Substitutions in a minibinder against a cyanobacterial restriction endonuclease domain-containing protein

Target sequence: MTQSPLCQYLSQWAKLEPQRCRQRNSRSFEVIYQGDWYSVADYPGSHGMIIAAVLDSCQQRQISCSFEYVPQSLDTPDKLQISCQSDRVIQHQDPEILTKIPEFLLEQYLIALKENQTVAQCS

Starting design: LRVHPLPPDKPNPSVVAIYKPDGSLDVDVFVDPNDPEMREMLVKVAERMMPMFMGGDRAAAEFKRANQ

Modelled complex:
């Protein structure tokens, strides 16, 4: 049984920043938003809270996030380009691209977080 | 939400959203002024994207209603 990509990223977030994300069980997590903890999981009702928690973290860290949606034909997957602080823009294609935003945003945030941690290595 | 003509150096119509460090969201639509069907479609997409990125206070309020 393969864990969903969103749950995989939430687990990574909990390991990298336990002060902002923590795992409660195999499929349930908590995220912090404006000082309060909220229960989330991989289902559509939690997606808004996950996005909000990631963007709240970006605001605290002074990270800008850029999104570009490029329509395609009805028969071609729509395209979304996302960047958080990185010079590299990551491009995703999916027929239901807007439903994947929580997963893609968290992925980009984790990349930015890991890059900042390696740069902060000192004395 | 702002709508702009497609600049000569931009190959495709698009919606660009920037979530700034101060918590504000800038949303721009780029489209050929001679293509009103694309404009209407992209504005609708932008209107779907905006609450996804600015919905944190609403989402928090919905959770707090259950706990207050």
């Amino acid at each position: 049984m393969t864990q969903s990509p969103l749950c995989q990223y939430l687990s990574q977030w909990a390991k990298l920043e336990p002060q902002r994300c923590r795992q409660r069980n195999s499929r349930s997590f908590e995220v912090i938003y404006q000082g309060d903890w909220y229960s989330v999981a991989d289902y559509p009702g939690s997606h808004g809270m996950i996005i909000a928690a990631v963007l709240d973290s970006c605001q605290q860290r002074q990270i800008s996030c850029s999104f570009e949606y490029v329509p395609q034909s009805l028969d071609t997957p729509d395209k979304l380009q996302i960047s958080c602080q990185s010079d590299r823009v990551i491009q995703h294609q999916d027929p239901e691209i807007l439903t994947k935003i929580p997963e893609f945003l968290l992925e980009q945030y984790l990349i930015a977080l890991k890059e900042n941690q390696t740069v902060a290595q000192c004395s | 939400l702002r709508v702009h003509p497609l600049p000569p150096d931009k190959p495709n119509p698009s919606v660009v959203a920037i979530y700034k460090p101060d918590g504000s969201l800038d949303v721009d639509v780029f489209v050929d002024p001679n293509d009103p069907e694309m404009r209407e479609m992209l504005v609708k997409v932008a209107e779907r994207m905006m609450p996804m990125f600015m919905g944190g206070d609403r989402a928090a309020a919905e959770f707090k209603r259950a706990n207050q």

The starting design, a 68-residue minibinder, paired its second strand with a target strand, forming backbone hydrogen bonds from binder Val15, Ala17 and Tyr19 to target Tyr69, Phe67 and Cys65. Its helix ran from target Pro71 across a hydrophobic patch (Leu55, Phe67, Leu98, Ile101) to Tyr33, Asp36 and Tyr38. All structures and outcomes here were predicted by computer, and none was tested experimentally. Each step altered the parent sequence, meaning the best binder so far, which changed only when outperformed.

Step 1. P13D with L42I underperformed the parent sequence badly in silico. Binder Pro13 had grazed target Tyr69, Val70 and Pro71 from a loop, while Leu42 in the helix lay against Tyr69 and Pro71. The variant could not be placed confidently, leaving no new contacts to interpret.

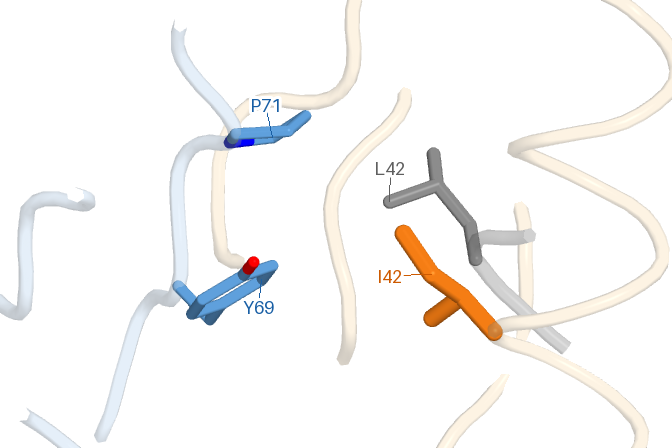
L42I overlaid on the parent pose near target Tyr69 and Pro71, with the old side chain gray, the new one orange and target residues blue. These views use one predicted model apiece and draw its polar contacts as dashes; only those that persist from model to model count as bonds in the text.

Step 2. P13Y with S14E also underperformed. Binder Tyr13 made only glancing contact, as proline had. On the pairing strand, Ser14 had hydrogen-bonded to target Glu68 and touched Val70; Glu14 lost both interactions and put a negative charge beside Glu68, probably causing repulsion.

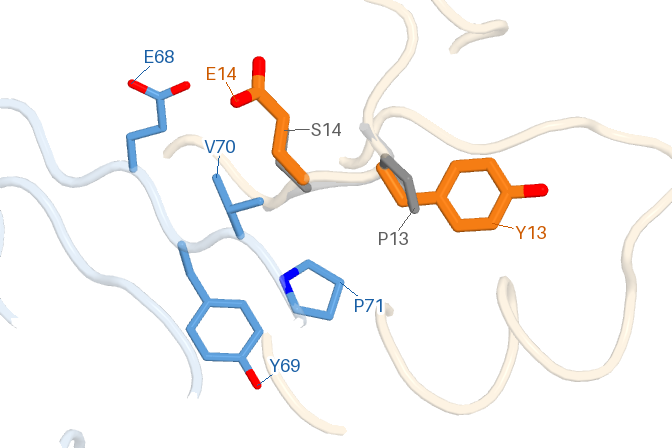
S14E and P13Y beside target Glu68, Tyr69, Val70 and Pro71.

Step 3. S14A with M38G fell far below the parent sequence, with no reliable placement on the target. Alanine removed the hydroxyl that had bonded to target Glu68, and glycine removed a helical side chain resting on target Pro71. Either loss may have mattered.

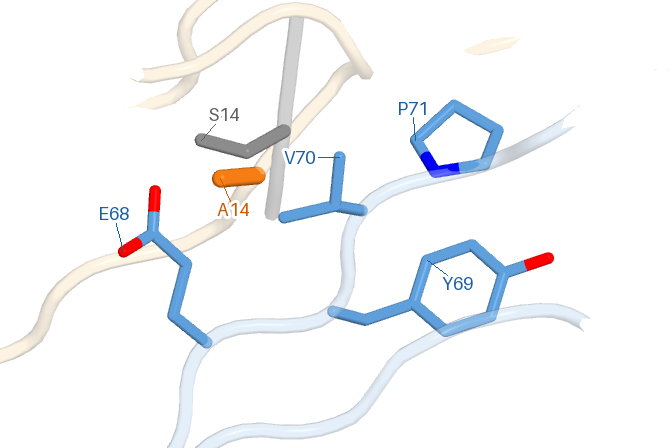
S14A overlaid on the parent pose near target Glu68, Tyr69, Val70 and Pro71.

Step 4. G23R with L42I underperformed. In the binder's third strand, Arg23 reached target Gln59, which glycine had scarcely touched. Ile42 kept target Pro71 but lost Tyr69, suggesting that its branched shape fitted less well than leucine. A pose survived here, so L42I alone probably did not explain step 1.

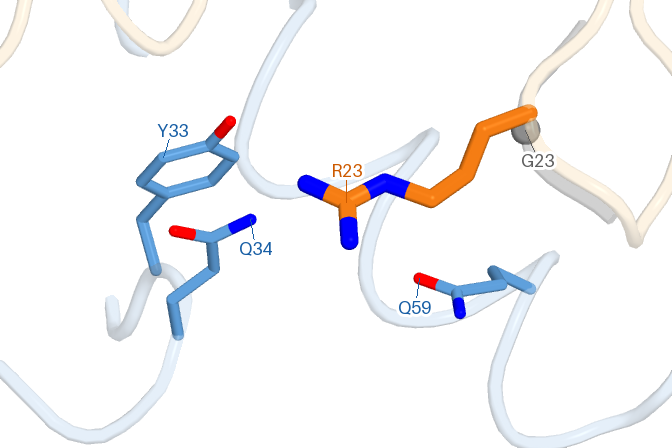
G23R with target Tyr33, Gln34 and Gln59.

Step 5. V16L with Y19M performed about as well as the parent sequence. Both strand residues kept their roles: binder Leu16 lay against target Glu68, and Met19 retained the contact with target Leu55 and the backbone bond to Cys65. An aromatic ring appeared dispensable at position 19.

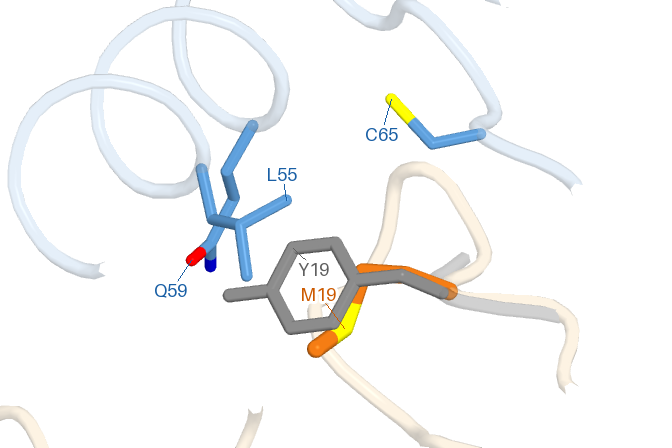
Y19M with target Leu55, Gln59 and Cys65.

Step 6. I18M with D57E made little difference. Binder Met18 rested on target Ser66, which isoleucine had only brushed. In the helix, Glu57 gave up the hydrogen bonds from Asp57 to target Tyr33. The changes may have offset each other, or both may have been minor.

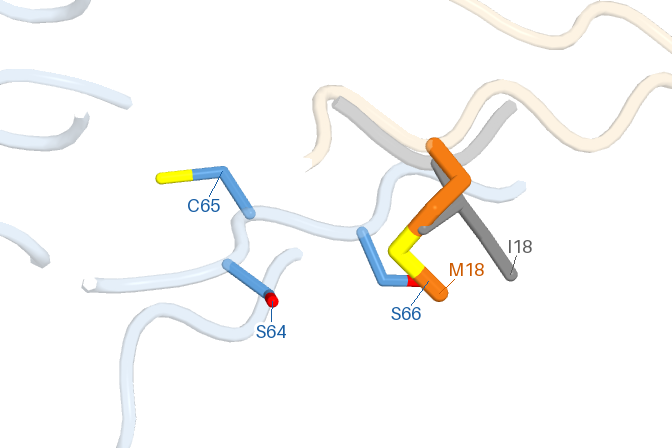
I18M with target Ser64, Cys65 and Ser66.

Step 7. Y19W with K64V roughly matched the parent sequence. The larger ring of binder Trp19 kept target Leu55 and added Cys58 and Gln59. Near the helix end, Val64 lost the salt bridge from Lys64 to target Asp36, possibly cancelling a gain from the extra packing.

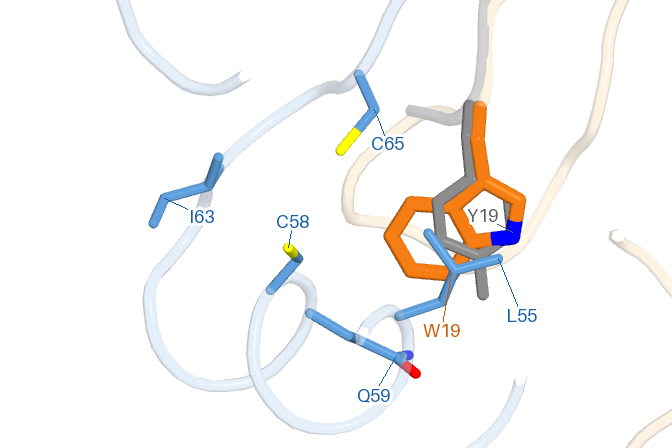
Y19W with target Leu55, Cys58, Gln59, Ile63 and Cys65.

Step 8. S14R with F53L outperformed the parent sequence and replaced it. Binder Arg14 formed a salt bridge to target Glu68, taking over from binder Lys10, and still touched Val70. Leu53 in the helix kept target Leu55 and Phe67 but lost Ile101. Charge complementarity would fit both this result and step 2, although neither substitution was tested alone.

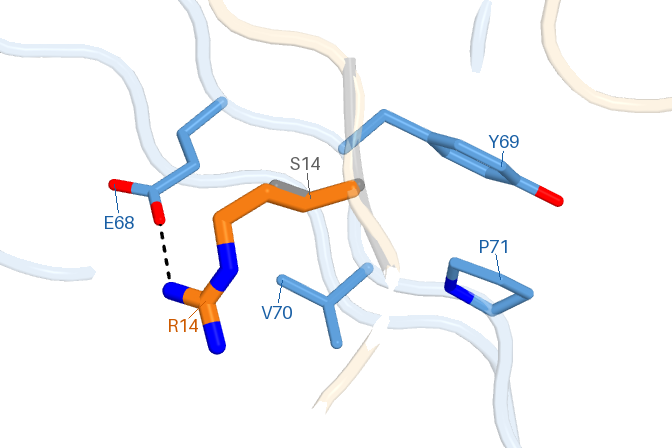
S14R with target Glu68, Tyr69, Val70 and Pro71.

Step 9. K20L with L42D underperformed by a wide margin. Binder Lys20 had hardly touched target Ser64, and leucine made no lasting contact. Asp42 lost target Tyr69 and barely reached Pro71, while binder Met38 and Met41 also left Pro71. A charge on this nonpolar surface was the likelier cause.

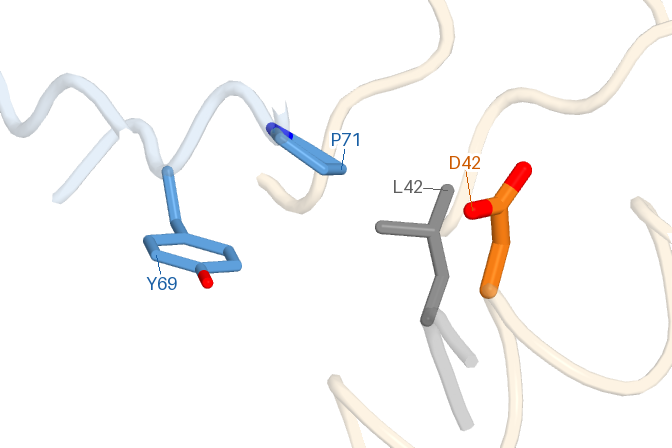
L42D with target Tyr69 and Pro71.

Step 10. P13V with M38Q did much worse than the parent sequence. Binder Val13 gained packing against target Pro71, but polar Gln38 lost methionine's hold on it. Binder Val15 and Leu42 also lost their packing on target Tyr69, suggesting that this end of the interface had rearranged unfavorably.

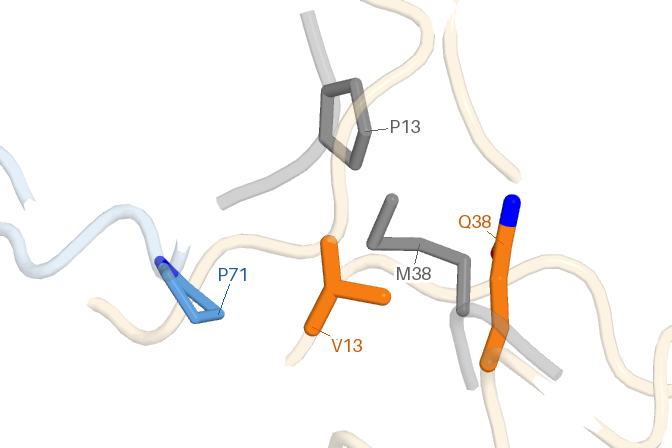
P13V and M38Q around target Pro71.

Step 11. Y19W with F63L outperformed the parent sequence and was carried forward. Binder Trp19 again spanned target Leu55, Cys58 and Gln59, and nearby Pro21 gained a backbone hydrogen bond to Gln59. In the helix, Leu63 kept target Tyr38 and exchanged Ser39 for the more hydrophobic Met49. Binder Lys64 was retained, unlike in step 7, but the parent and accompanying substitution also differed, so credit could not be assigned.

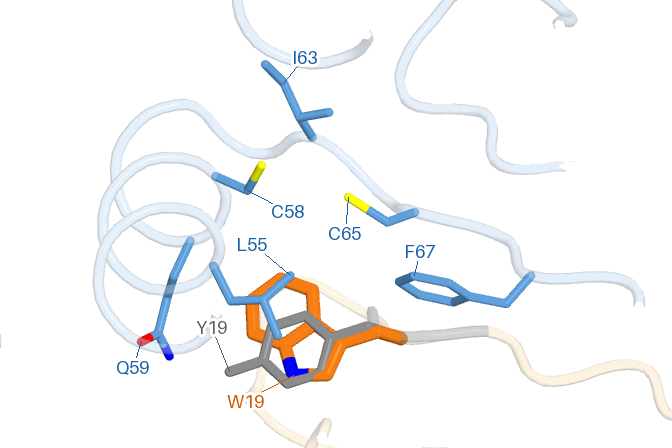
Y19W with target Leu55, Cys58, Gln59, Ile63, Cys65 and Phe67.

Step 12. M52Y with A60L underperformed heavily. Binder Tyr52 kept target Ile51 but lost Ile101, and Leu60 traded target Tyr33 for Met49. Binder Asp57 lost its backbone bond to Tyr33, and Lys64 its salt bridge to target Asp36. The bulkier side chains may have kept the helix from seating closely.

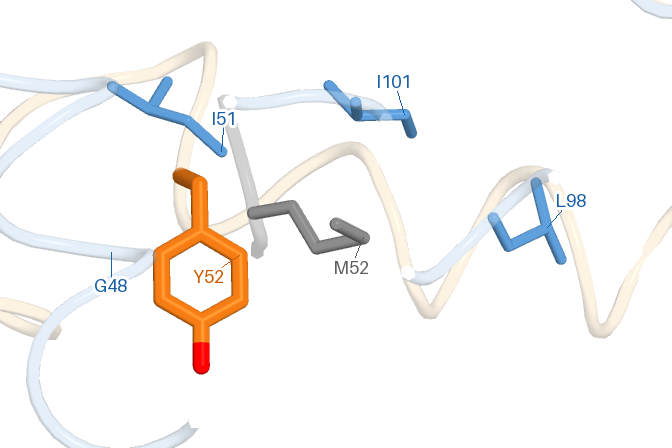
M52Y with target Gly48, Ile51, Leu98 and Ile101.

Step 13. A17L with I18K left performance essentially unchanged. Like alanine, binder Leu17 packed against target Phe67 and bonded to its backbone. Lys18 only skimmed target Cys65 and Ser66, consistent with a position that tolerated varied side chains.

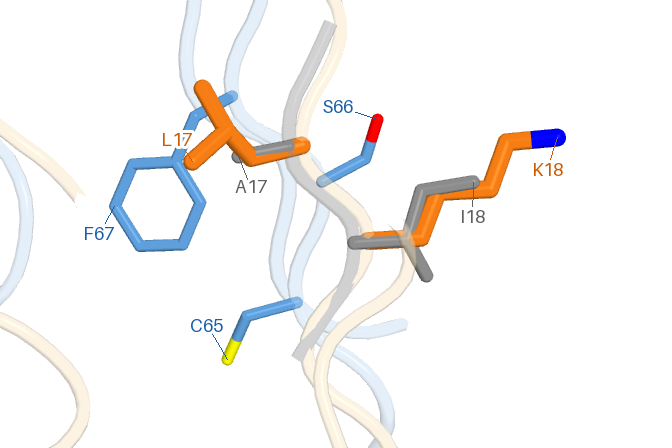
A17L and I18K with target Cys65, Ser66 and Phe67.

Step 14. L53K with A59G underperformed severely, and the pose shifted. Binder Leu53 had rested on target Phe67, and Ala59 on target Gly48 and Met49; neither replacement held a stable contact. Lysine probably suited the hydrophobic patch poorly, while glycine removed a methyl group and may have loosened the helix.

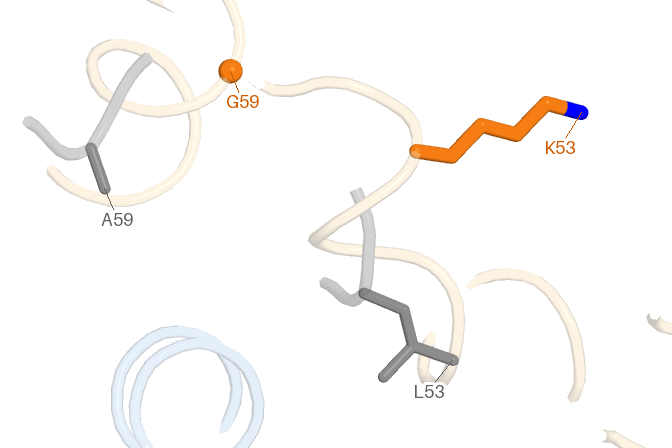
L53K and A59G with the old binder overlaid on the new pose, and no target residue near enough to draw.

Step 15. A17I with A59V outperformed the parent sequence and took its place. Binder Ile17 kept the backbone bond to target Phe67 but no longer packed against it, while Val59 touched target Gly48 and Met49 as alanine had. Elsewhere, binder Trp19, Met49 and Leu53 gained packing on target Cys65, Ile101 and Leu55, respectively. The last two gains had also appeared in step 13 without benefit, so the contacts did not fully explain the result.

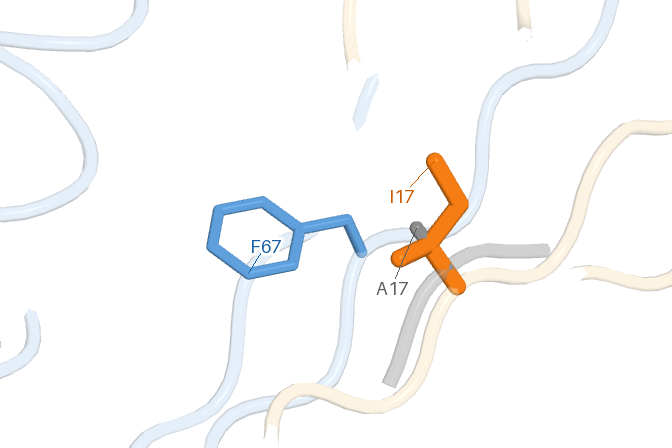
A17I beside target Phe67.

Step 16. L42Y with V45A underperformed. Binder Tyr42 kept target Pro71 but lost Tyr69, as isoleucine had. The smaller Ala45, one helical turn away, retained Tyr69 but exchanged target Leu98 for Pro71. Binder Arg14 also lost its salt bridge to target Glu68, suggesting that the altered helix packing disturbed the neighboring strand.

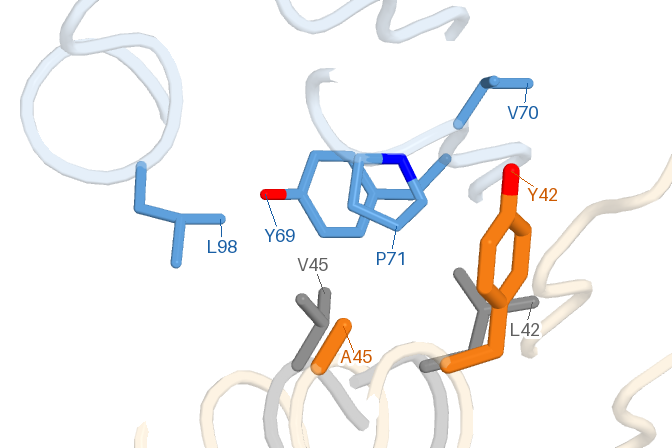
V45A and L42Y with target Tyr69, Val70, Pro71 and Leu98.

The best design came from step 15 and carried S14R, A17I, Y19W, F53L, A59V and F63L. It far outperformed the starting design in silico, with a confidently predicted interface.

Final design: LRVHPLPPDKPNPRVVIIWKPDGSLDVDVFVDPNDPEMREMLVKVAERMMPMLMGGDRVAAELKRANQ

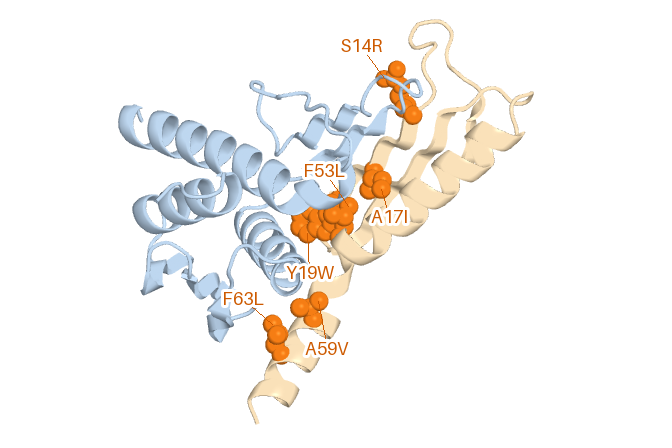
The whole final complex, with the target pale blue, the binder pale orange and side chains differing from the start as orange spheres.

Although the substitutions were all made in pairs, the predictions favored a consistent arrangement. Binder positions 15, 17 and 19 paired through their backbones with target Tyr69, Phe67 and Cys65. The favored strand carried a positive side chain at 14 facing target Glu68, isoleucine at 17, and a large hydrophobic residue at 19 covering target Leu55, Cys58 and Gln59. Positions 16 and 18 appeared tolerant.

Along the helix, the predictions favored methionine at 38 and leucine at 42 against target Pro71, with Leu42 also reaching Tyr69. Nonpolar residues at 45, 49, 52 and 53 covered the target's hydrophobic patch. Compact side chains at 59 and 60 and leucine at 63 suited the surface around target Gly48, Met49 and Tyr38, flanked by polar links from binder Asp57 to target Tyr33 and binder Lys64 to target Asp36.

The predictions argued against a negative charge at binder position 14, charges at 42 or 53, glycine at 38 or 59, glutamine at 38, and added bulk at 52 and 60 together. Every variant that replaced binder Pro13, Met38 or Leu42 underperformed, which favored leaving those residues in place.